Swapping residues one trial at a time in a 93-residue minibinder against a nitrogen fixation protein

The target is a nitrogen fixation protein from Alphaproteobacteria, possibly only one domain of it.

Target sequence: MSGGGRGRPSAAPLACPSADPDWDDARLLGVVLGTAEEPQTWFTGVRPVDPAMLAAAAPAAPAEVFRFTARCREGACAQFVGGRCRVGEAVAAHLPPAEAQALPQCGLRPACRWWHEQGPAACRRCPAVVTQDSLVRGAYTEALRGQGDPERVTAE

Starting binder: GRDYPSSKVLTERFRQGDQILRIRIFFEGNRITAVEISREGSDEPARVELKSEQSYEEKKRELRQAFERIVDNPNFQVLFALRKIEIALLLLQ

Computed backbone of the complex, before any changes:
Amino acid sequence: MSGGGRGRPSAAPLACPSADPDWDDARLLGVVLGTAEEPQTWFTGVRPVDPAMLAAAAPAAPAEVFRFTARCREGACAQFVGGRCRVGEAVAAHLPPAEAQALPQCGLRPACRWWHEQGPAACRRCPAVVTQDSLVRGAYTEALRGQGDPERVTAE
Amino acid sequence: GRDYPSSKVLTERFRQGDQILRIRIFFEGNRITAVEISREGSDEPARVELKSEQSYEEKKRELRQAFERIVDNPNFQVLFALRKIEIALLLLQ
């Protein structure tokens, strides 16, 4: 199937649903509720970052309380290998799915790298993702190595 | 898949000493309408109805009072959980 002239001229850039809050195009994606062991992100709709709201997270780092989205950095991101996001793959493969049958409401989904590459498998698990957790910082890294629940790995 | 239903309950559990605290957060759409806190194994939850006409400060005060009825000397995880709910209340107003 040729792509020329029959669809959009190019795909819009995809977004990372677990972006660094310090990225210059970071926007708020959600609030991480629950504990370090059982996080449950509530997706708030994509909205601008409010510095006063970030300060309310202290002494926790913003990424411990909030989820952020920004443009997927693709080849500039160490986790983007072989044209795919390894983090999204690890999330879909190794995190336990949310108990709810419906996918979480998510304003990012049509543009989301993880949705694009993993579909519902990532979305059912995405609420459990914490981008940065001072108590379980290593869990996110261990998910990238295929260790399962990122919140359960804190030291290595 | 479909979005969350118009009403939803998030149930969260927190260890506090030898007990497990259960916190239930009730949503209608993207608004938190109630929070319920209890000790697992107890039939006496503290429940807060969070009405749209209340100010954020009123909601926060009632939420803190409900926590205080259930939890003495809360550990960091419980305090952090409360703060995250307060932040969510402010953000989702």

Nobody has made or tested any binder described here; the structures and the binding effects alike are computed predictions.

Trial 1 is a single swap, Phe76→Glu, in the binder's second helix. Phe76 has no lasting contact with the target in the starting design. Phe76→Glu, applied to this binder, is predicted to yield a binder equivalent to the incumbent. Glu76 makes no lasting contact either. A few contacts shift elsewhere: the binder's Leu91 gains the target's Phe66, while Glu12 loses Leu33. Trading an aromatic ring for a charge probably costs little here because neither side chain presses on the target. The starting design stays the incumbent.

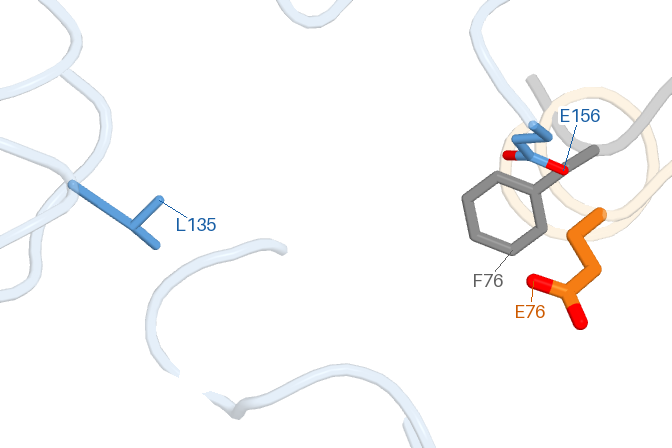
Phe76→Glu on the binder, with the old side chain in gray, the new one in orange and the target's Leu135 and Glu156 in blue. Only one of the repeated predictions is pictured each time, with dashes for its possible hydrogen bonds; the text follows the consensus of the predictions, so the two can differ.

Trial 2 swaps Ile25→Lys on the binder's second strand. Ile25 sits at the edge of the contact area, just brushing the target's Leu33. Introduced into the incumbent, Ile25→Lys produces a large predicted loss in binding to the target. The model no longer places the binder reliably, so there are no new contacts to read. A likely reason is that lysine brings a positive charge to a spot where a greasy side chain faces a greasy leucine. The incumbent is unchanged.

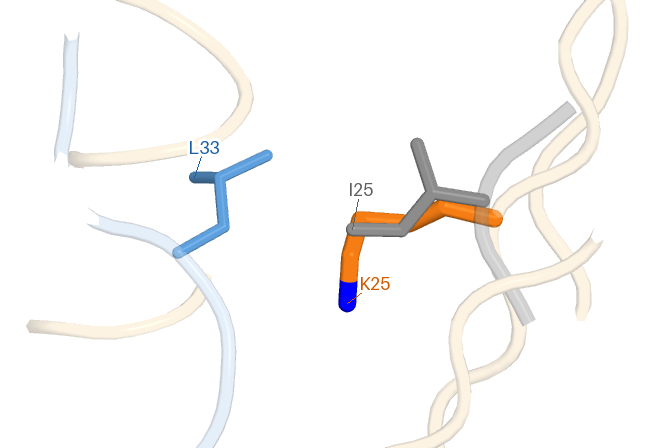
Ile25→Lys on the binder, drawn with the target's Leu33.

Trial 3 combines two swaps, Glu53→Asp in a loop and Phe80→Leu in the second helix. Glu53 has no lasting contact with the target; Phe80 lies against the target's Ala60 and Val65. Regarding the target, the Glu53→Asp, Phe80→Leu variant is predicted to be a better binder than the incumbent. Asp53 still touches nothing, and Leu80 rests on Ala60 and Glu64. The binder also settles slightly differently: Phe76 now reaches Pro59 and Ala60, and the side chain of Lys84 adds a hydrogen bond to the backbone of Glu64. Leucine may help by staying greasy while taking less room than phenylalanine, though the two swaps were not tried apart. Both are carried forward in the new incumbent.

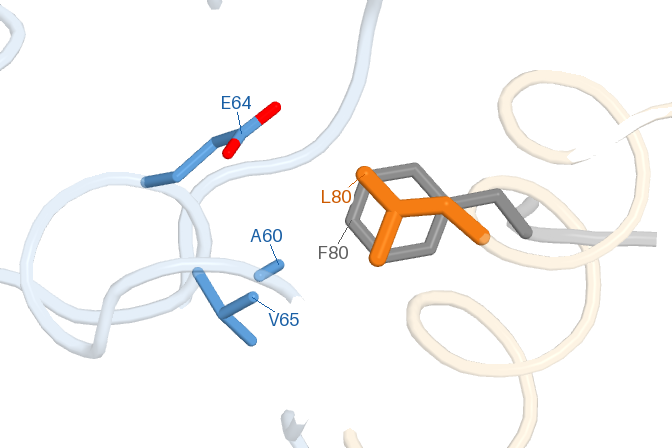
Phe80→Leu on the binder, drawn with the target's Ala60, Glu64 and Val65.

Trial 4 makes three swaps along the second helix: Gln77→His, Lys84→Gln and Ile85→Ala. Gln77 and Ile85 only graze the target, at Glu64 and Leu33. Lys84 does much more: it lies against Val32, Leu33 and Val65, and its side chain hydrogen-bonds to the backbone of Val32, Gly34 and Glu64. Gln77→His, Lys84→Gln, Ile85→Ala, applied to this binder, is predicted to yield a far looser binder of the target. No dependable placement comes out, so the new contacts are unknown. Glutamine is shorter than lysine and uncharged, so it may not replace those bonds, but the trial cannot separate the three swaps. The incumbent stays.

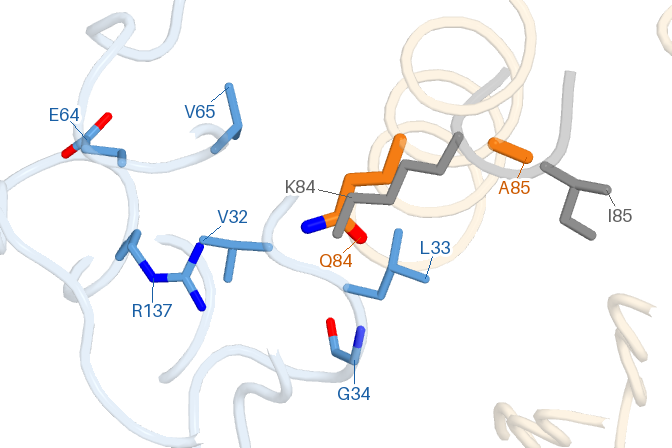
Lys84→Gln and Ile85→Ala on the binder, drawn with the target's Val32, Leu33, Gly34, Glu64, Val65 and Arg137.

Trial 5 is one swap, Ala88→Leu, in the same helix. Ala88 touches the target's Leu33 and nothing else. Introduced into the incumbent, Ala88→Leu produces a large predicted gain in binding to the target. Leu88 covers Val31, Leu33 and Trp42, and the pose moves a little, with the backbone of Thr11 regaining a hydrogen bond to Gln40. The likely reason is size: leucine buries more greasy surface among these greasy and aromatic neighbors than alanine can. Ala88→Leu joins the incumbent.

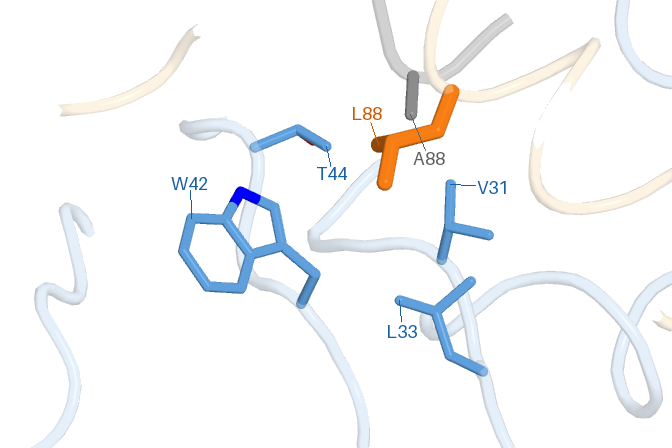
Ala88→Leu on the binder, drawn with the target's Val31, Leu33, Trp42 and Thr44.

Trial 6 swaps Asn30→Glu in a loop. Asn30 forms a hydrogen bond with the target's Trp42. Regarding the target, the Asn30→Glu variant is predicted to be a worse binder than the incumbent. Glu30 keeps only faint contact with Trp42 and Gln105 and the hydrogen bond is gone, while the binder's Arg83 picks up Ala56 as the pose shifts. Losing that bond, and placing a negative charge beside an aromatic ring, may explain the drop. The incumbent stays.

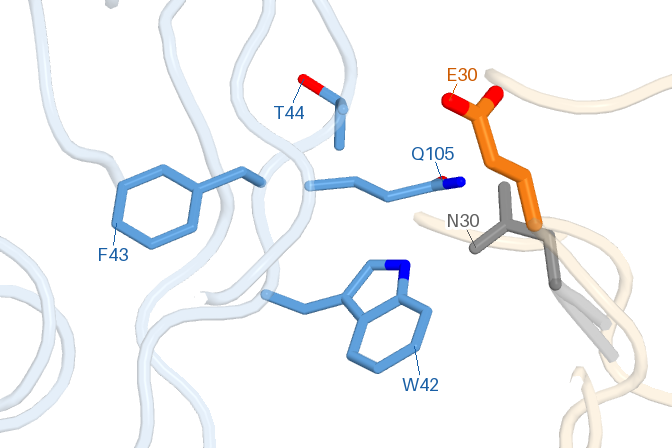
Asn30→Glu on the binder, drawn with the target's Trp42, Phe43, Thr44 and Gln105.

Trial 7 pairs Gln77→Asn with Leu88→Val, both in the second helix. Gln77 has no lasting contact in this incumbent; Leu88 covers Val31, Leu33 and Trp42. Gln77→Asn, Leu88→Val, applied to this binder, is predicted to yield a looser binder of the target. Asn77 touches nothing, and Val88 still reaches the same three residues. Elsewhere, the Thr11 bond to Gln40 is lost and Phe14 leaves Gly34, while Asn30 packs on Trp42. Valine is smaller than leucine and may fill the space less well, although the contact list at position 88 doesn't show a difference and the swaps came together. Neither is kept.

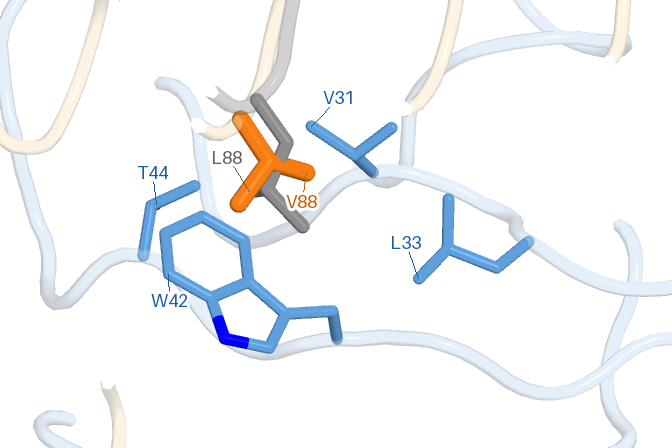
Leu88→Val on the binder, drawn with the target's Val31, Leu33, Trp42 and Thr44.

Trial 8 pairs Arg2→Ile, near the start of the chain, with Leu88→Tyr. Arg2 has no lasting contact, and Leu88 is as before. Introduced into the incumbent, Arg2→Ile, Leu88→Tyr produces a large predicted loss in binding to the target. Ile2 grazes Gln105. Tyr88 keeps Val31 and Trp42 and adds Thr44, but gives up Leu33. Tyrosine is bulkier than leucine and carries a polar hydroxyl, which may suit this greasy patch poorly; Arg2→Ile could also contribute. The incumbent stays.

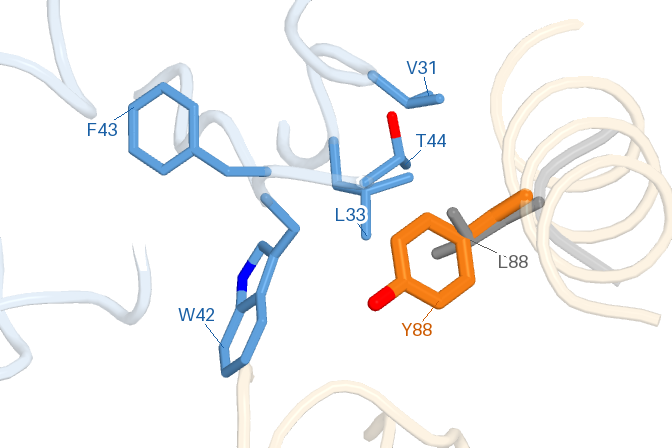
Leu88→Tyr on the binder, drawn with the target's Val31, Leu33, Trp42, Phe43 and Thr44.

Trial 9 makes three swaps: Phe27→Ile on the second strand, Arg64→His in the first helix and Leu91→Arg near the end of the second. Phe27 lies against Trp42, and Arg64 touches nothing. Leu91 packs on Leu28 and Met53, and its backbone hydrogen-bonds to Arg47. Regarding the target, the Phe27→Ile, Arg64→His, Leu91→Arg variant is predicted to be a far worse binder than the incumbent. Its placement is too uncertain to read contacts from. Arginine at 91 would put a positive charge among greasy residues and near the target's own Arg47, a plausible cause, but the swaps can't be told apart. None is carried forward.

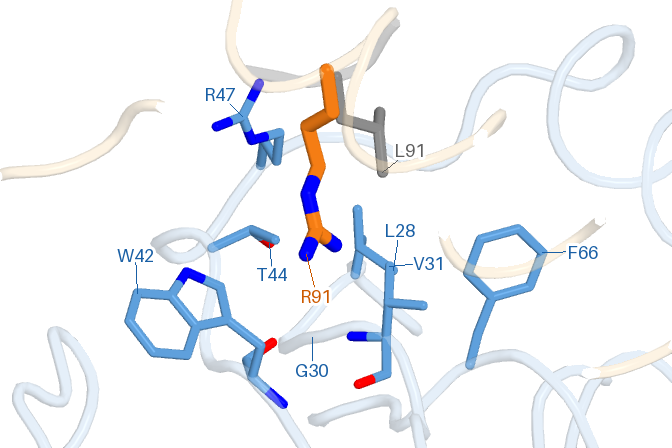
Leu91→Arg, with the variant laid onto the earlier design's pose, drawn with the target's Leu28, Gly30, Val31, Trp42, Thr44, Arg47 and Phe66.

Trial 10 trims two greasy side chains, Phe27→Val and Ile87→Val. Phe27 packs on Trp42, and Ile87 on the target's Ala56 and Phe66. Phe27→Val, Ile87→Val, applied to this binder, is predicted to yield a far looser binder of the target. Again the model offers no trustworthy pose. Valine stays greasy at both positions but is smaller, and losing the aromatic ring beside Trp42 may matter most; that remains a guess, since the two moved together. The incumbent stays.

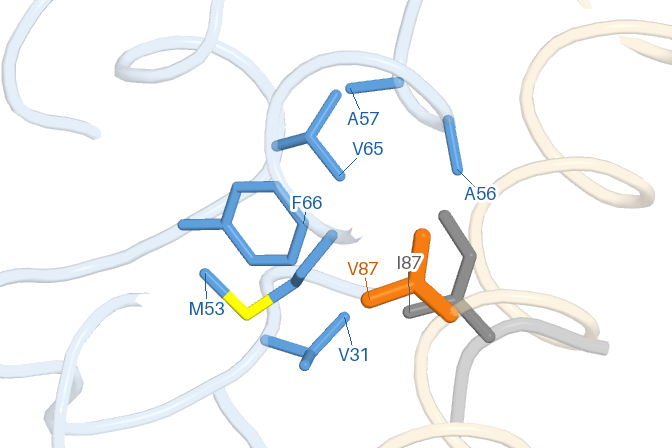
Ile87→Val on the binder, drawn with the target's Val31, Met53, Ala56, Ala57, Val65 and Phe66.

Trial 11 combines Tyr4→Phe, Phe14→Tyr and Leu80→Gly. Tyr4 only brushes Ala102, Phe14 lies on Gly34 and Thr35, and Leu80 on Ala60 and Glu64. Introduced into the incumbent, Tyr4→Phe, Phe14→Tyr, Leu80→Gly produces a large predicted loss in binding to the target. No contacts can be assigned with confidence. Glycine has no side chain to cover Ala60 and also tends to loosen a helix, so it is a reasonable suspect, though not a proven one. All three swaps are dropped.

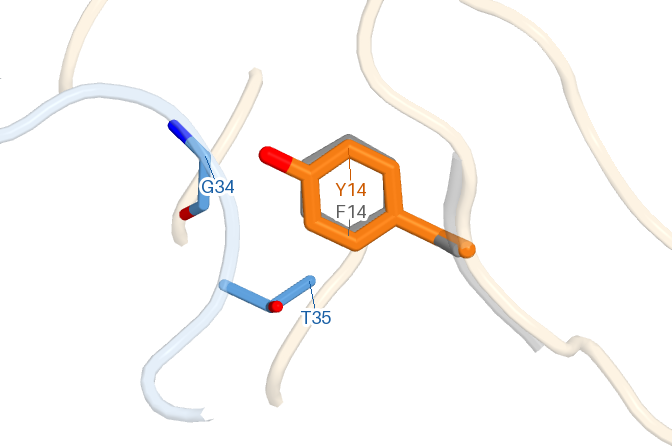
Phe14→Tyr, with the variant laid onto the earlier design's pose, drawn with the target's Gly34 and Thr35.

Trial 12 combines Leu10→Lys, Leu80→Met and Lys84→Arg. Leu10 lightly touches Leu33 and Gln40, and Leu80 sits on Ala60 and Glu64. Lys84 packs on Val31, Val32, Leu33 and Val65, with side-chain hydrogen bonds to the backbone of Val32 and Glu64. Regarding the target, the Leu10→Lys, Leu80→Met, Lys84→Arg variant is predicted to be a far worse binder than the incumbent. Its position on the target is unresolved. Arginine keeps lysine's charge but is bulkier, so the site at 84 may need lysine's shape as well as its charge; Leu10→Lys may be to blame too. The incumbent stays.

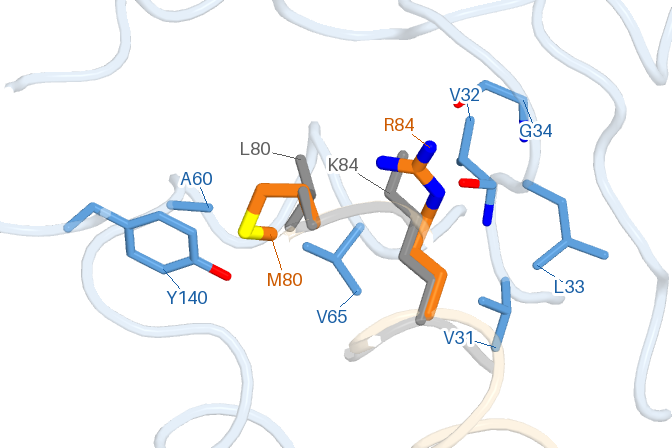
Lys84→Arg and Leu80→Met, with the variant laid onto the earlier design's pose, drawn with the target's Val31, Val32, Leu33, Gly34, Ala60, Val65 and Tyr140.

Trial 13 pairs Arg2→Glu with Gln77→Glu. Neither old residue has a lasting contact with the target. Arg2→Glu, Gln77→Glu, applied to this binder, is predicted to yield a binder equivalent to the incumbent. Glu2 touches nothing, while Glu77 packs on Thr35 but sits close to the target's Glu37. The new contact and the repulsion between like charges may roughly cancel. The incumbent stays.

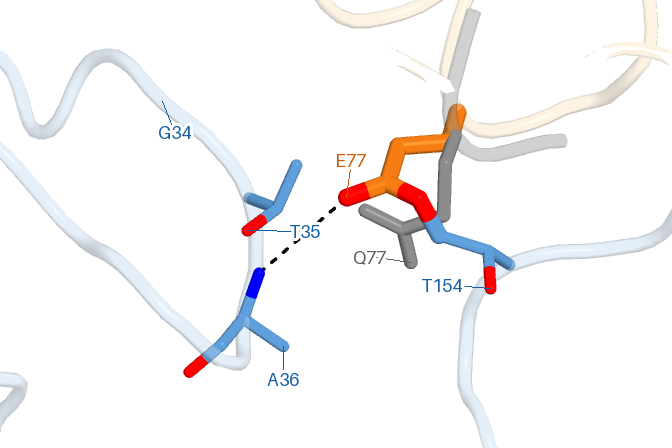
Gln77→Glu on the binder, drawn with the target's Gly34, Thr35, Ala36 and Thr154.

Trial 14 is one swap, Lys8→Phe, on the first strand. Lys8 lies against Trp42. Introduced into the incumbent, Lys8→Phe produces no net change in predicted binding to the target. Phe8 packs on Trp42 as well. Tyr4 gains Trp42 and Leu103, but the Thr11 bond to Gln40 disappears. Both a lysine chain and an aromatic ring can lie well against tryptophan, which may be why the exchange is even. The incumbent keeps Lys8.

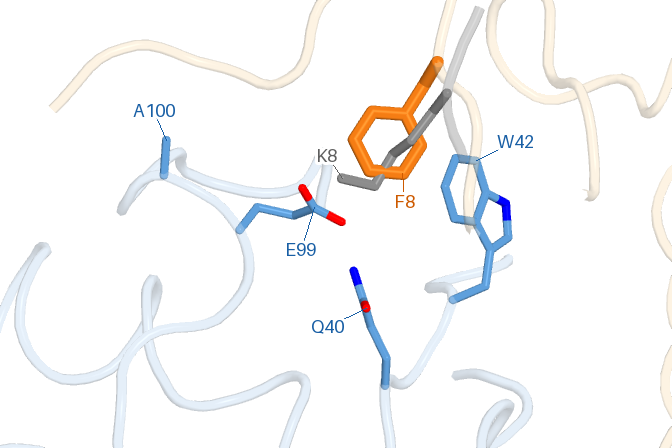
Lys8→Phe on the binder, drawn with the target's Gln40, Trp42, Glu99 and Ala100.

Trial 15 brings Lys8→Phe back together with Leu10→Val and Ala81→Gln. Lys8 packs on Trp42, Leu10 lightly touches Leu33 and Gln40, and Ala81 has no lasting contact. Regarding the target, the Lys8→Phe, Leu10→Val, Ala81→Gln variant is predicted to be a better binder than the incumbent. Phe8 stays on Trp42, Val10 packs on Leu33, Gln40 and Trp42, and Gln81 lies on Gly34 with a side-chain hydrogen bond to its backbone. Since Lys8→Phe alone changes nothing, the gain probably needs Val10, Gln81 or both. All three swaps enter the new incumbent.

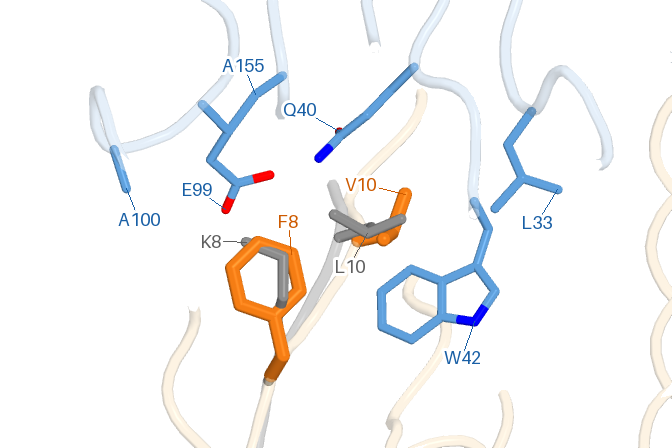
Leu10→Val and Lys8→Phe on the binder, drawn with the target's Leu33, Gln40, Trp42, Glu99, Ala100 and Ala155.

Trial 16 makes three swaps to smaller greasy residues: Phe8→Ile, Leu80→Val and Lys84→Val. Phe8 packs on Trp42 and Leu80 on Ala60 and Glu64. Lys84 packs on Val31, Val32, Leu33 and Val65, and its side chain bonds to the backbone of Val32, Gly34 and Glu64. Phe8→Ile, Leu80→Val, Lys84→Val, applied to this binder, is predicted to yield a far looser binder of the target. Ile8 still meets Trp42, Val80 barely reaches Val65, and Val84 keeps only Val65. Valine cannot make lysine's hydrogen bonds, which is the clearest likely cost, though the other swaps may add to it. The incumbent stands.

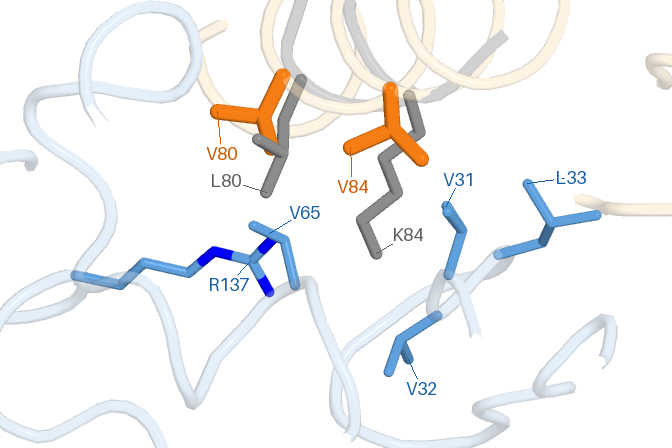
Lys84→Val and Leu80→Val, with the old binder laid onto the new pose, drawn with the target's Val31, Val32, Leu33, Val65 and Arg137.

That was the last trial, so the best design is the one from trial 15. It carries Glu53→Asp, Phe80→Leu, Ala88→Leu, Lys8→Phe, Leu10→Val and Ala81→Gln, and is predicted to bind far better than the starting binder.

Final binder: GRDYPSSFVVTERFRQGDQILRIRIFFEGNRITAVEISREGSDEPARVELKSDQSYEEKKRELRQAFERIVDNPNFQVLLQLRKIEILLLLLQ

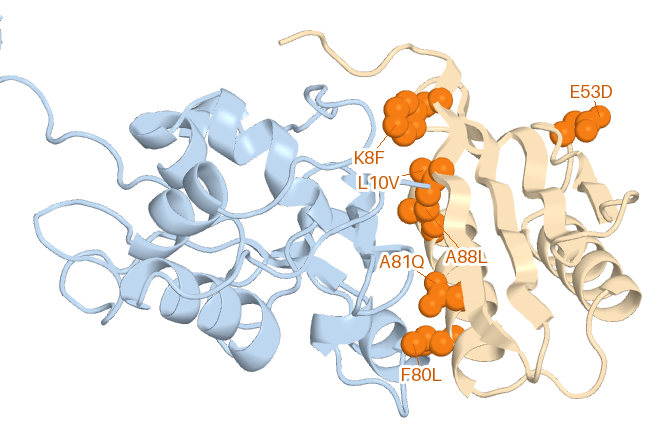
The whole final complex, with the target in pale blue, the binder in pale orange and the side chains that differ from the start as orange spheres.

What the predictions favor is a greasy second helix with one well-placed lysine. Position 88 is the clearest case: leucine far outdoes alanine there, and the valine and tyrosine variants both fall behind, each with a second swap alongside. Position 84 favors lysine, which reaches the backbone of Val32, Gly34 and Glu64; glutamine, arginine and valine all appear in much weaker variants, always in company. Leucine looks best at 80, where glycine, methionine and valine appear only in losing combinations. Keeping Ile87 and Leu91 greasy also seems wise, on less certain evidence.

On the strands, the target's Trp42 wants broad contact. Phenylalanine at 27 is the safer choice over isoleucine or valine, while position 8 accepts lysine or phenylalanine equally. Valine at 10 and glutamine at 81 are favored as a set with Phe8. Asn30 should stay, since glutamate loses its bond to Trp42.

The thing to avoid most is a charge facing the greasy patch: lysine at 25 is costly by itself, and lysine at 10 and arginine at 91 both sit in failed combinations. Positions 2 and 77 look permissive toward glutamate, and 76 did in the starting design, so changes there are predicted to matter little.